Mutations in a nanobody designed against a DUF86 domain-containing protein

The target was a DUF86 domain-containing protein from Cyanobacteriota.

Target sequence: MILSEGNLLIHWFMDAIHQVIRSNYALLADAIQAELMFLSTLSELIEDPTFRESIAEVIYSLGELSDTIDLQRRYLRSR

Starting nanobody, numbered sequentially along the chain: QVQLQESGGGLVQAGGSLRLSCAASGNIFSIYAMGWYRQAPGKEREFVAAIRRNGIPRYADSVKGRFTISRDNAKNTVYLQMNSLKPEDTAVYYCASRNKYYWGQGTQVTVSS

Predicted starting complex, target first:
């Protein structure tokens, strides 16, 4: 079955949007990994235990966000 | 020097159980929460479970109720108890620090039907 011209345009548009979203998730994943590297370095240099614990909580939260982004990227690629 | 080392993988029948271990260097274990990831052939690595330094766990939806992550601070070791295993759990399982900077070499888990 041949799709109508309107249906073909809609499919093309949805594919283009998905590609933009995938590109933005890739950029965000890279930024998060850079922040994880920076915070890990800072945590290893800081001696104050309260400050180190605060940094550790941020690292954990960014790791969770990184996992969530990886899941979203995988979903978008399988689409 | 090896900083994270997995063990305990192997071949098991569906419905069976395995326990994975990850020995970590003390400076990694004391600073970071720890987690498990897995990668099946031809697929991307995916999150399985993580455990905070205070012992609070988090699981992927696909393994909740079947897998249990735990940590032993005296041994600097993280465990993944895998029960009710399914063929789709077949993968190389990796131990990692939560910052995703330190990774083990992986241990193969194969679940036959």
């Amino acid at each position: 079955m041949i799709l109508s011209e309107g249906n073909l345009l809609i499919h093309w548009f949805m594919d283009a949007i998905h590609q933009v979203i995938r590109s933005n998730y890739a950029l965000l994943a890279d930024a998060i990994q850079a922040e994880l590297m920076f915070l890990s370095t800072l945590s290893e240099l800081i001696e104050d235990p309260t400050f180190r614990e605060s940094i550790a909580e941020v690292i954990y939260s960014l790791g969770e966000l990184s996992d969530t982004i990886d899941l979203q990227r995988r979903y978008l690629r399988s689409r | 020097q090896v900083q994270l080392q997995e063990s305990g993988g192997g071949l098991v029948q569906a419905g069976g159980s395995l326990r994975l271990s990850c020995a970590a260097s003390g400076n990694i274990f004391s600073i970071y929460a720890m987690g498990w990831y897995r990668q099946a052939p031809g697929k991307e690595r995916e999150f399985v479970a993580a455990i905070r330094r205070n012992g609070i766990p988090r699981y992927a939806d696909s393994v909740k109720g079947r897998f249990t992550i735990s940590r032993d601070n005296a041994k600097n070791t993280v465990y993944l108890q895998m029960n009710s295993l399914k063929p789709e759990d077949t993968a190389v399982y990796y131990c990692a620090s939560r910052n995703k900077y330190y990774w083990g070499q992986g241990t193969q888990v194969t679940v036959s039907s």

All structures, and all gains, losses and neutral effects described here, were computed rather than measured.

Y102L was predicted to weaken binding relative to the starting design, which served as the first parent. Tyr102, in the binder's CDR3, had formed a hydrogen bond with target Glu44. Leucine has neither a hydroxyl nor an aromatic ring, and either loss could have mattered. The candidate could not be placed reliably on the target, and tyrosine was retained.

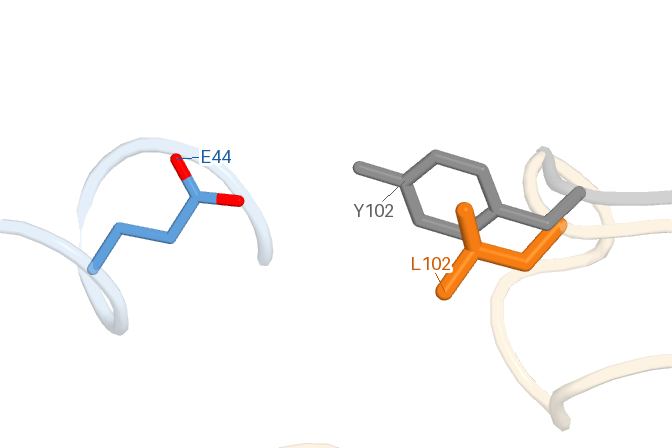
Y102L near target Glu44, with the old side chain in gray, the new one in orange and target residues in blue. These views use one predicted model apiece and draw its polar contacts as dashes; the text goes by what most predictions agree on, which may be fewer bonds.

In the R52M candidate, the modelled association was weaker than in the parent. Binder Arg52, in CDR2, had formed a salt bridge with target Glu57 and rested against target Tyr60. Methionine is long and flexible but uncharged, which suggested that length could not substitute for the ion pair. Its binding mode remained uncertain, and the mutation was dropped.

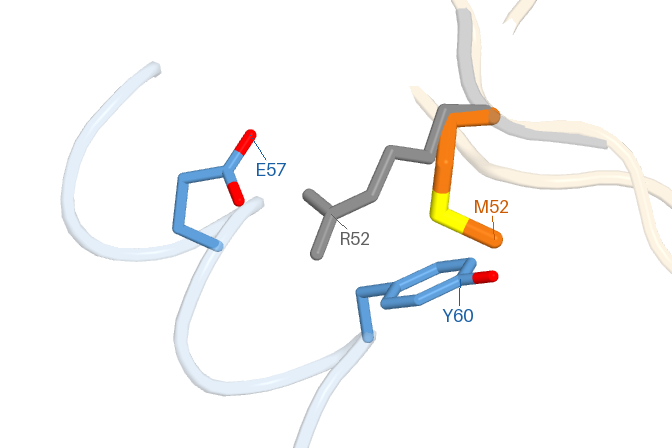
R52M laid onto the parent's pose, with target Glu57 and Tyr60.

With R52K, the predicted interaction was reinforced. Lysine preserved both the salt bridge to target Glu57 and the packing against target Tyr60. Its slimmer, positively charged side chain may have fitted the site more easily, although the unchanged contacts did not explain the gain. This candidate became the parent.

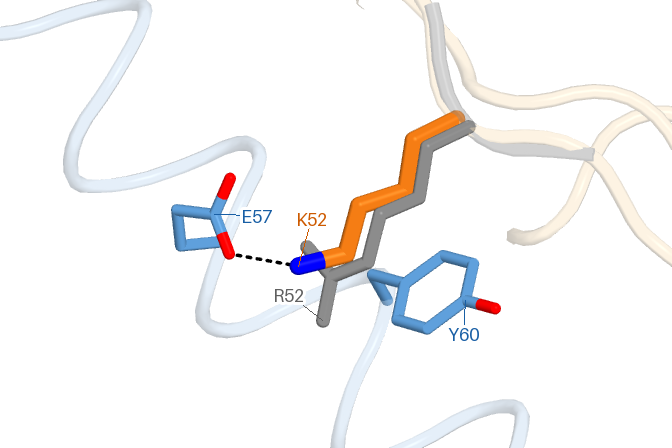
R52K beside target Glu57 and Tyr60.

The computed effect of K100N was a large weakening of the interaction. Lys100, in the binder's CDR3, had donated a hydrogen bond to target Ser66 and formed salt bridges with target Asp67 and Asp70. Asparagine is shorter and neutral, and probably could not satisfy this acidic patch. No dependable binding geometry emerged, and Lys100 was kept.

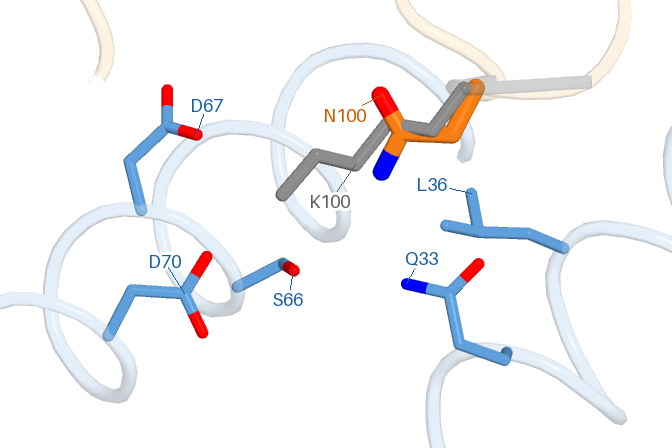
K100N with target Gln33, Leu36, Ser66, Asp67 and Asp70.

For R58N, predicted binding was about on par with the parent. Arg58, in the binder's CDR2, had lain against target Glu64 and formed a salt bridge with it, whereas asparagine only grazed target Tyr60 and Glu64. That ion pair apparently contributed little in this parent. With no gain, the mutation was not adopted.

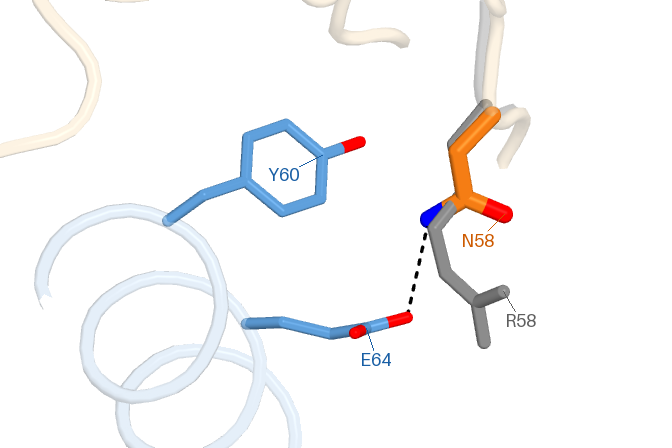
R58N beside target Tyr60 and Glu64.

K52N gave a binder expected to be far looser than the parent. It removed the lysine that had paired with target Glu57 and packed against target Tyr60, and the resulting complex was poorly defined. A short, neutral amide evidently could not replace a long cation, consistent with the methionine result. The parent was unchanged.

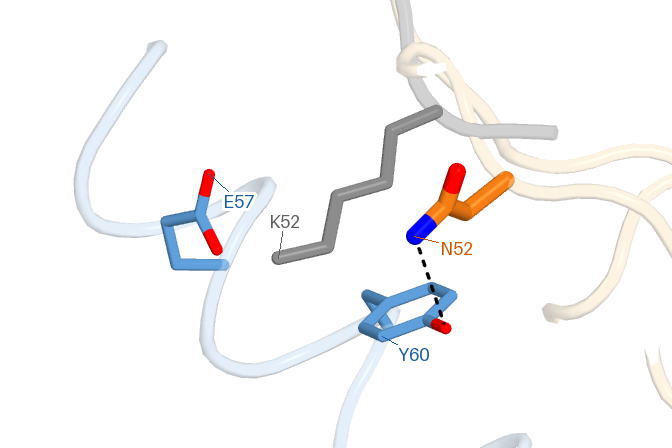
K52N with target Glu57 and Tyr60.

K52F was predicted to weaken binding severely. An aromatic ring could in principle stack against target Tyr60, but it offers no charge to target Glu57, and no credible docked arrangement was obtained. Taken together, the substitutions at binder position 52 pointed to a requirement for positive charge, and lysine stayed.

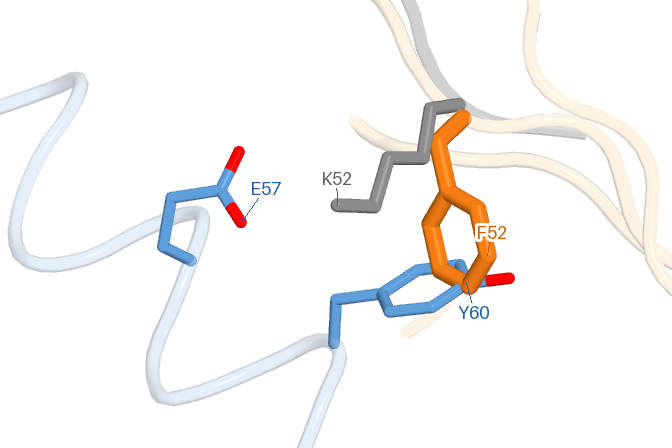
K52F superimposed on the parent's pose, with target Glu57 and Tyr60.

In the I31F candidate, the modelled association was stronger than in the parent. Ile31, in the binder's CDR1, had made only marginal contact with target Ser43, Glu44, Arg52 and Ala56. Phenylalanine packed against target Ser43, Arg52, Ile55, Ala56 and Ile59, so the larger ring probably filled a partly hydrophobic site that isoleucine had left open. Elsewhere, the backbone of binder Asn99 gained a hydrogen bond to target Gln33, while binder Tyr32 lost its packing against target Ser40. The mutation was carried forward alongside R52K.

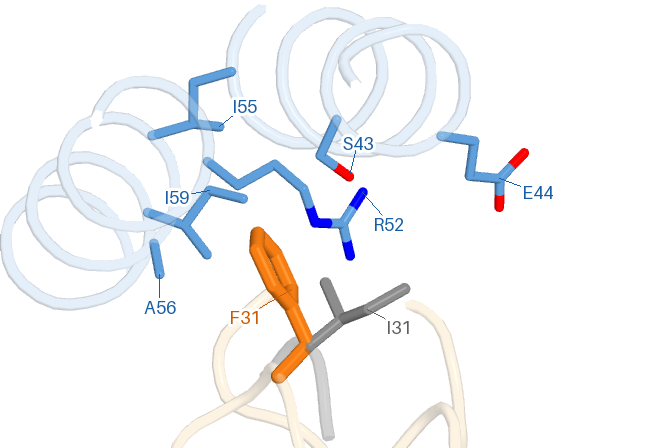
I31F among target Ser43, Glu44, Arg52, Ile55, Ala56 and Ile59.

Through R98S, the predicted interaction was strengthened. Arg98, in the binder's CDR3, had packed against target Tyr60, Gly63 and Glu64 and formed a salt bridge with target Asp67. Serine kept only the Tyr60 contact. However, binder Arg58 gained a hydrogen bond to Tyr60 and a salt bridge with Asp67, and binder Lys100 settled against Gly63. Removing a bulky cation may have relieved crowding and let these other basic residues engage more fully. This candidate became the new parent.

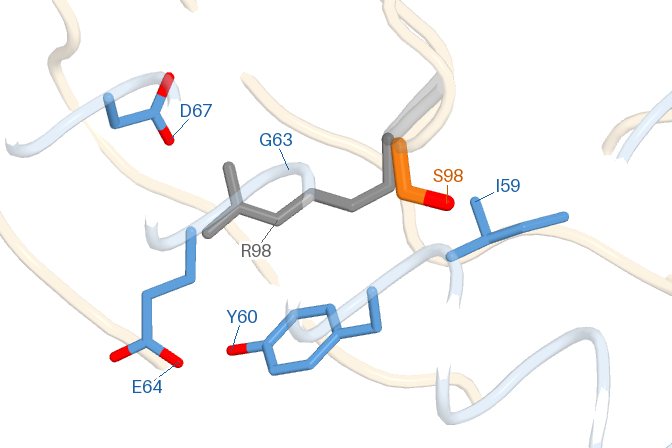
R98S with target Ile59, Tyr60, Gly63, Glu64 and Asp67.

R53N left the computed interaction essentially as it was. Arg53, in the binder's CDR2, had formed a salt bridge with target Glu53, while asparagine made no persistent contact. Ion pairs exposed to water often add little net stability, which may have been the case here. The parent kept its arginine.

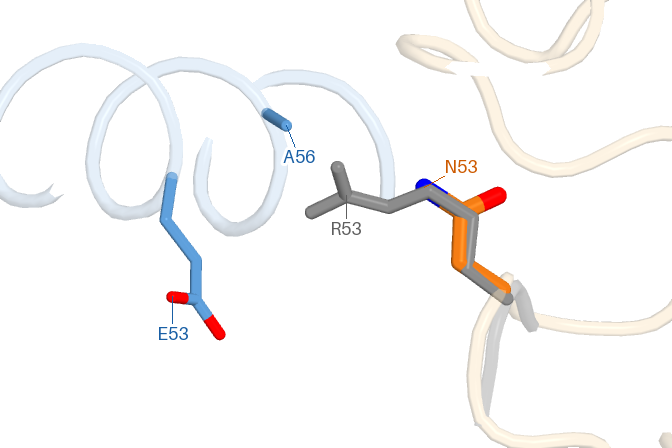
R53N near target Glu53 and Ala56.

For F31V, predicted binding was looser than that of the parent. Valine merely brushed target Arg52 and Ala56, giving up the ring's packing against these residues and against target Ser43, Ile55 and Ile59. In the binder's framework, Glu46 came to rest against target Arg74, while the backbone of Arg45 lost its hydrogen bond to that residue. As with isoleucine, a smaller hydrophobic side chain appeared insufficient to fill the site, and Phe31 was retained.

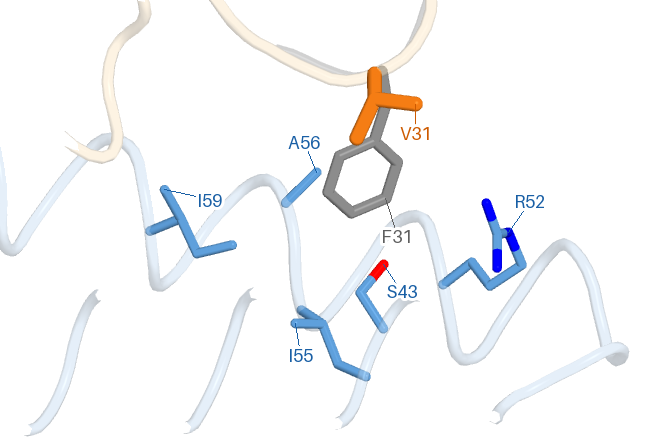
F31V among target Ser43, Arg52, Ile55, Ala56 and Ile59.

R58G produced a binder expected to hold the target less tightly than the parent. Binder Arg58 had by now been hydrogen bonded to target Tyr60, packed against target Glu64 and paired with both Glu64 and Asp67. Glycine made no lasting contact, and binder Lys100 lost its hydrogen bond to target Ser66. The framework contacts at target Arg74 shifted as they had with F31V. The contrast with the neutral R58N result suggested that Arg58 mattered more after R98S, although glycine's flexibility could also have contributed. The mutation was discarded.

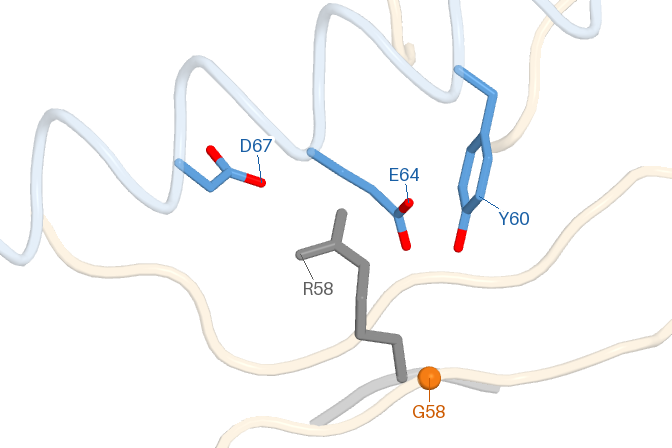
R58G with target Tyr60, Glu64 and Asp67.

F31S was predicted to reduce binding sharply. Serine is small and polar, and offers little surface to target Ile55, Ala56 and Ile59, which the binder's phenylalanine had contacted. The candidate had no well-supported placement on the target. The larger loss than with valine suggested that both size and hydrophobicity counted here, and the parent stood.

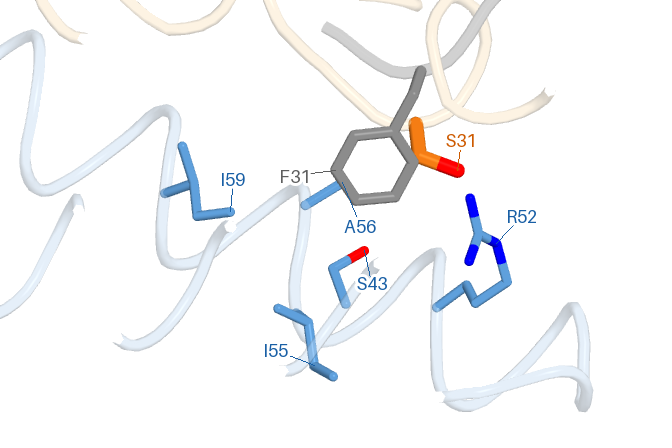
F31S with target Ser43, Arg52, Ile55, Ala56 and Ile59.

In the S98F candidate, the modelled association was weaker than in the parent. Phenylalanine extended serine's contact with target Tyr60 to target Ala56 and Ile59, but binder Phe31 lost its packing against target Ile55. The new ring may have competed with Phe31 for the same surface. Both bulky residues examined at position 98 thus fared worse than serine, which was kept.

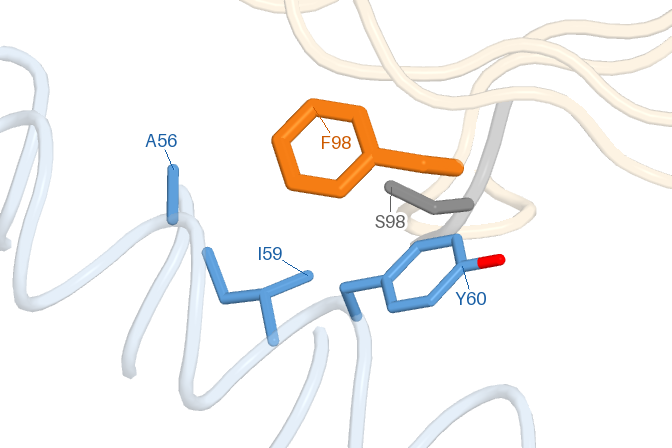
S98F beside target Ala56, Ile59 and Tyr60.

With Y102F, the predicted interaction was largely undisturbed. In this parent, binder Tyr102 had only a slight contact with target Glu44, and phenylalanine had no stable contact at all. The hydroxyl therefore seemed dispensable at this stage. The earlier loss with leucine could have reflected a need for the ring, or the hydrogen bond present in the starting design. The mutation was not carried forward.

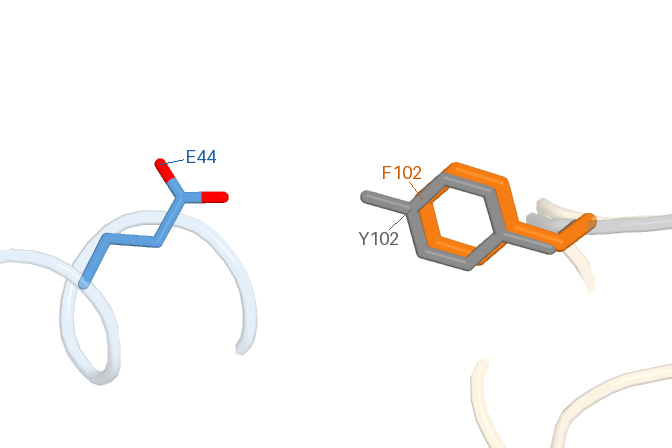
Y102F near target Glu44.

The computed effect of R58H was a weakening of the interaction. Histidine lay only at the edge of target Tyr60 and Glu64, without arginine's hydrogen bond to Tyr60 or its salt bridges with target Glu64 and Asp67. Binder Lys100 again lost its hydrogen bond to target Ser66. Histidine is shorter and mostly uncharged at neutral pH, so the result supported a need for arginine's reach and charge once Ser98 was present. Arg58 was retained.

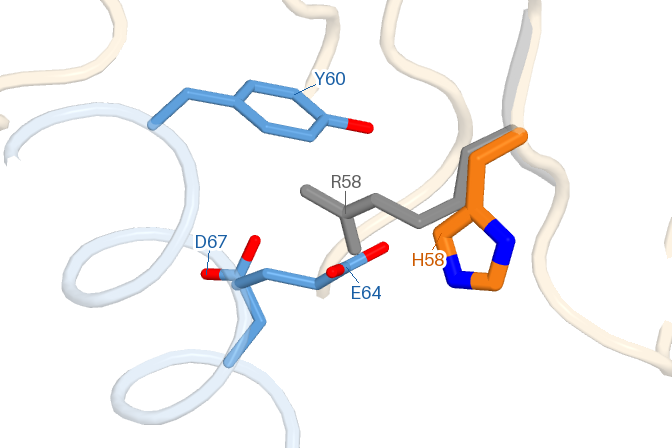
R58H with target Tyr60, Glu64 and Asp67.

The best design overall was I31F/R52K/R98S. It was predicted to bind far better than the starting nanobody, with moderate confidence in the modelled interface.

Final sequence: QVQLQESGGGLVQAGGSLRLSCAASGNIFSFYAMGWYRQAPGKEREFVAAIKRNGIPRYADSVKGRFTISRDNAKNTVYLQMNSLKPEDTAVYYCASSNKYYWGQGTQVTVSS

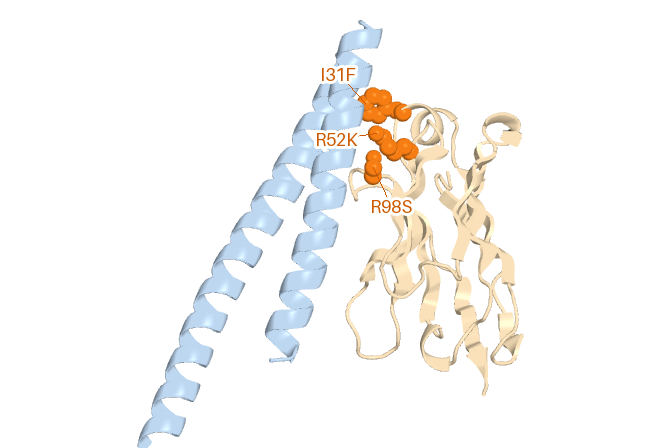
The whole final complex, with the target in pale blue, the binder in pale orange and side chains that differ from the start as orange spheres.

On this helical target, the predictions favored long, positively charged side chains facing the acidic residues. These were lysine at binder position 52 against target Glu57 and Tyr60, lysine at 100 against target Ser66 and Asp67, and, alongside Ser98, arginine at 58 against target Tyr60, Glu64 and Asp67. They also favored a large aromatic residue at binder position 31, covering target Ile55, Ala56 and Ile59, and a small one at 98, apparently leaving room for its neighbors. Binder position 53 tolerated loss of its charge, and position 102 accepted either tyrosine or phenylalanine. Binder Tyr32, Ala33, Tyr37, Glu44, Arg45, Phe47, Asn99 and Tyr101 also contacted the target but were not varied, so their preferences remained unknown.

The predictions argued against neutral residues at binder positions 52 and 100, small or polar residues at 31, bulk at 98, leucine at 102, and glycine or histidine at 58 in the Ser98 background. Additional contacts at a mutated position did not ensure a predicted gain, and each side chain was best judged together with its effect on the rest of the interface.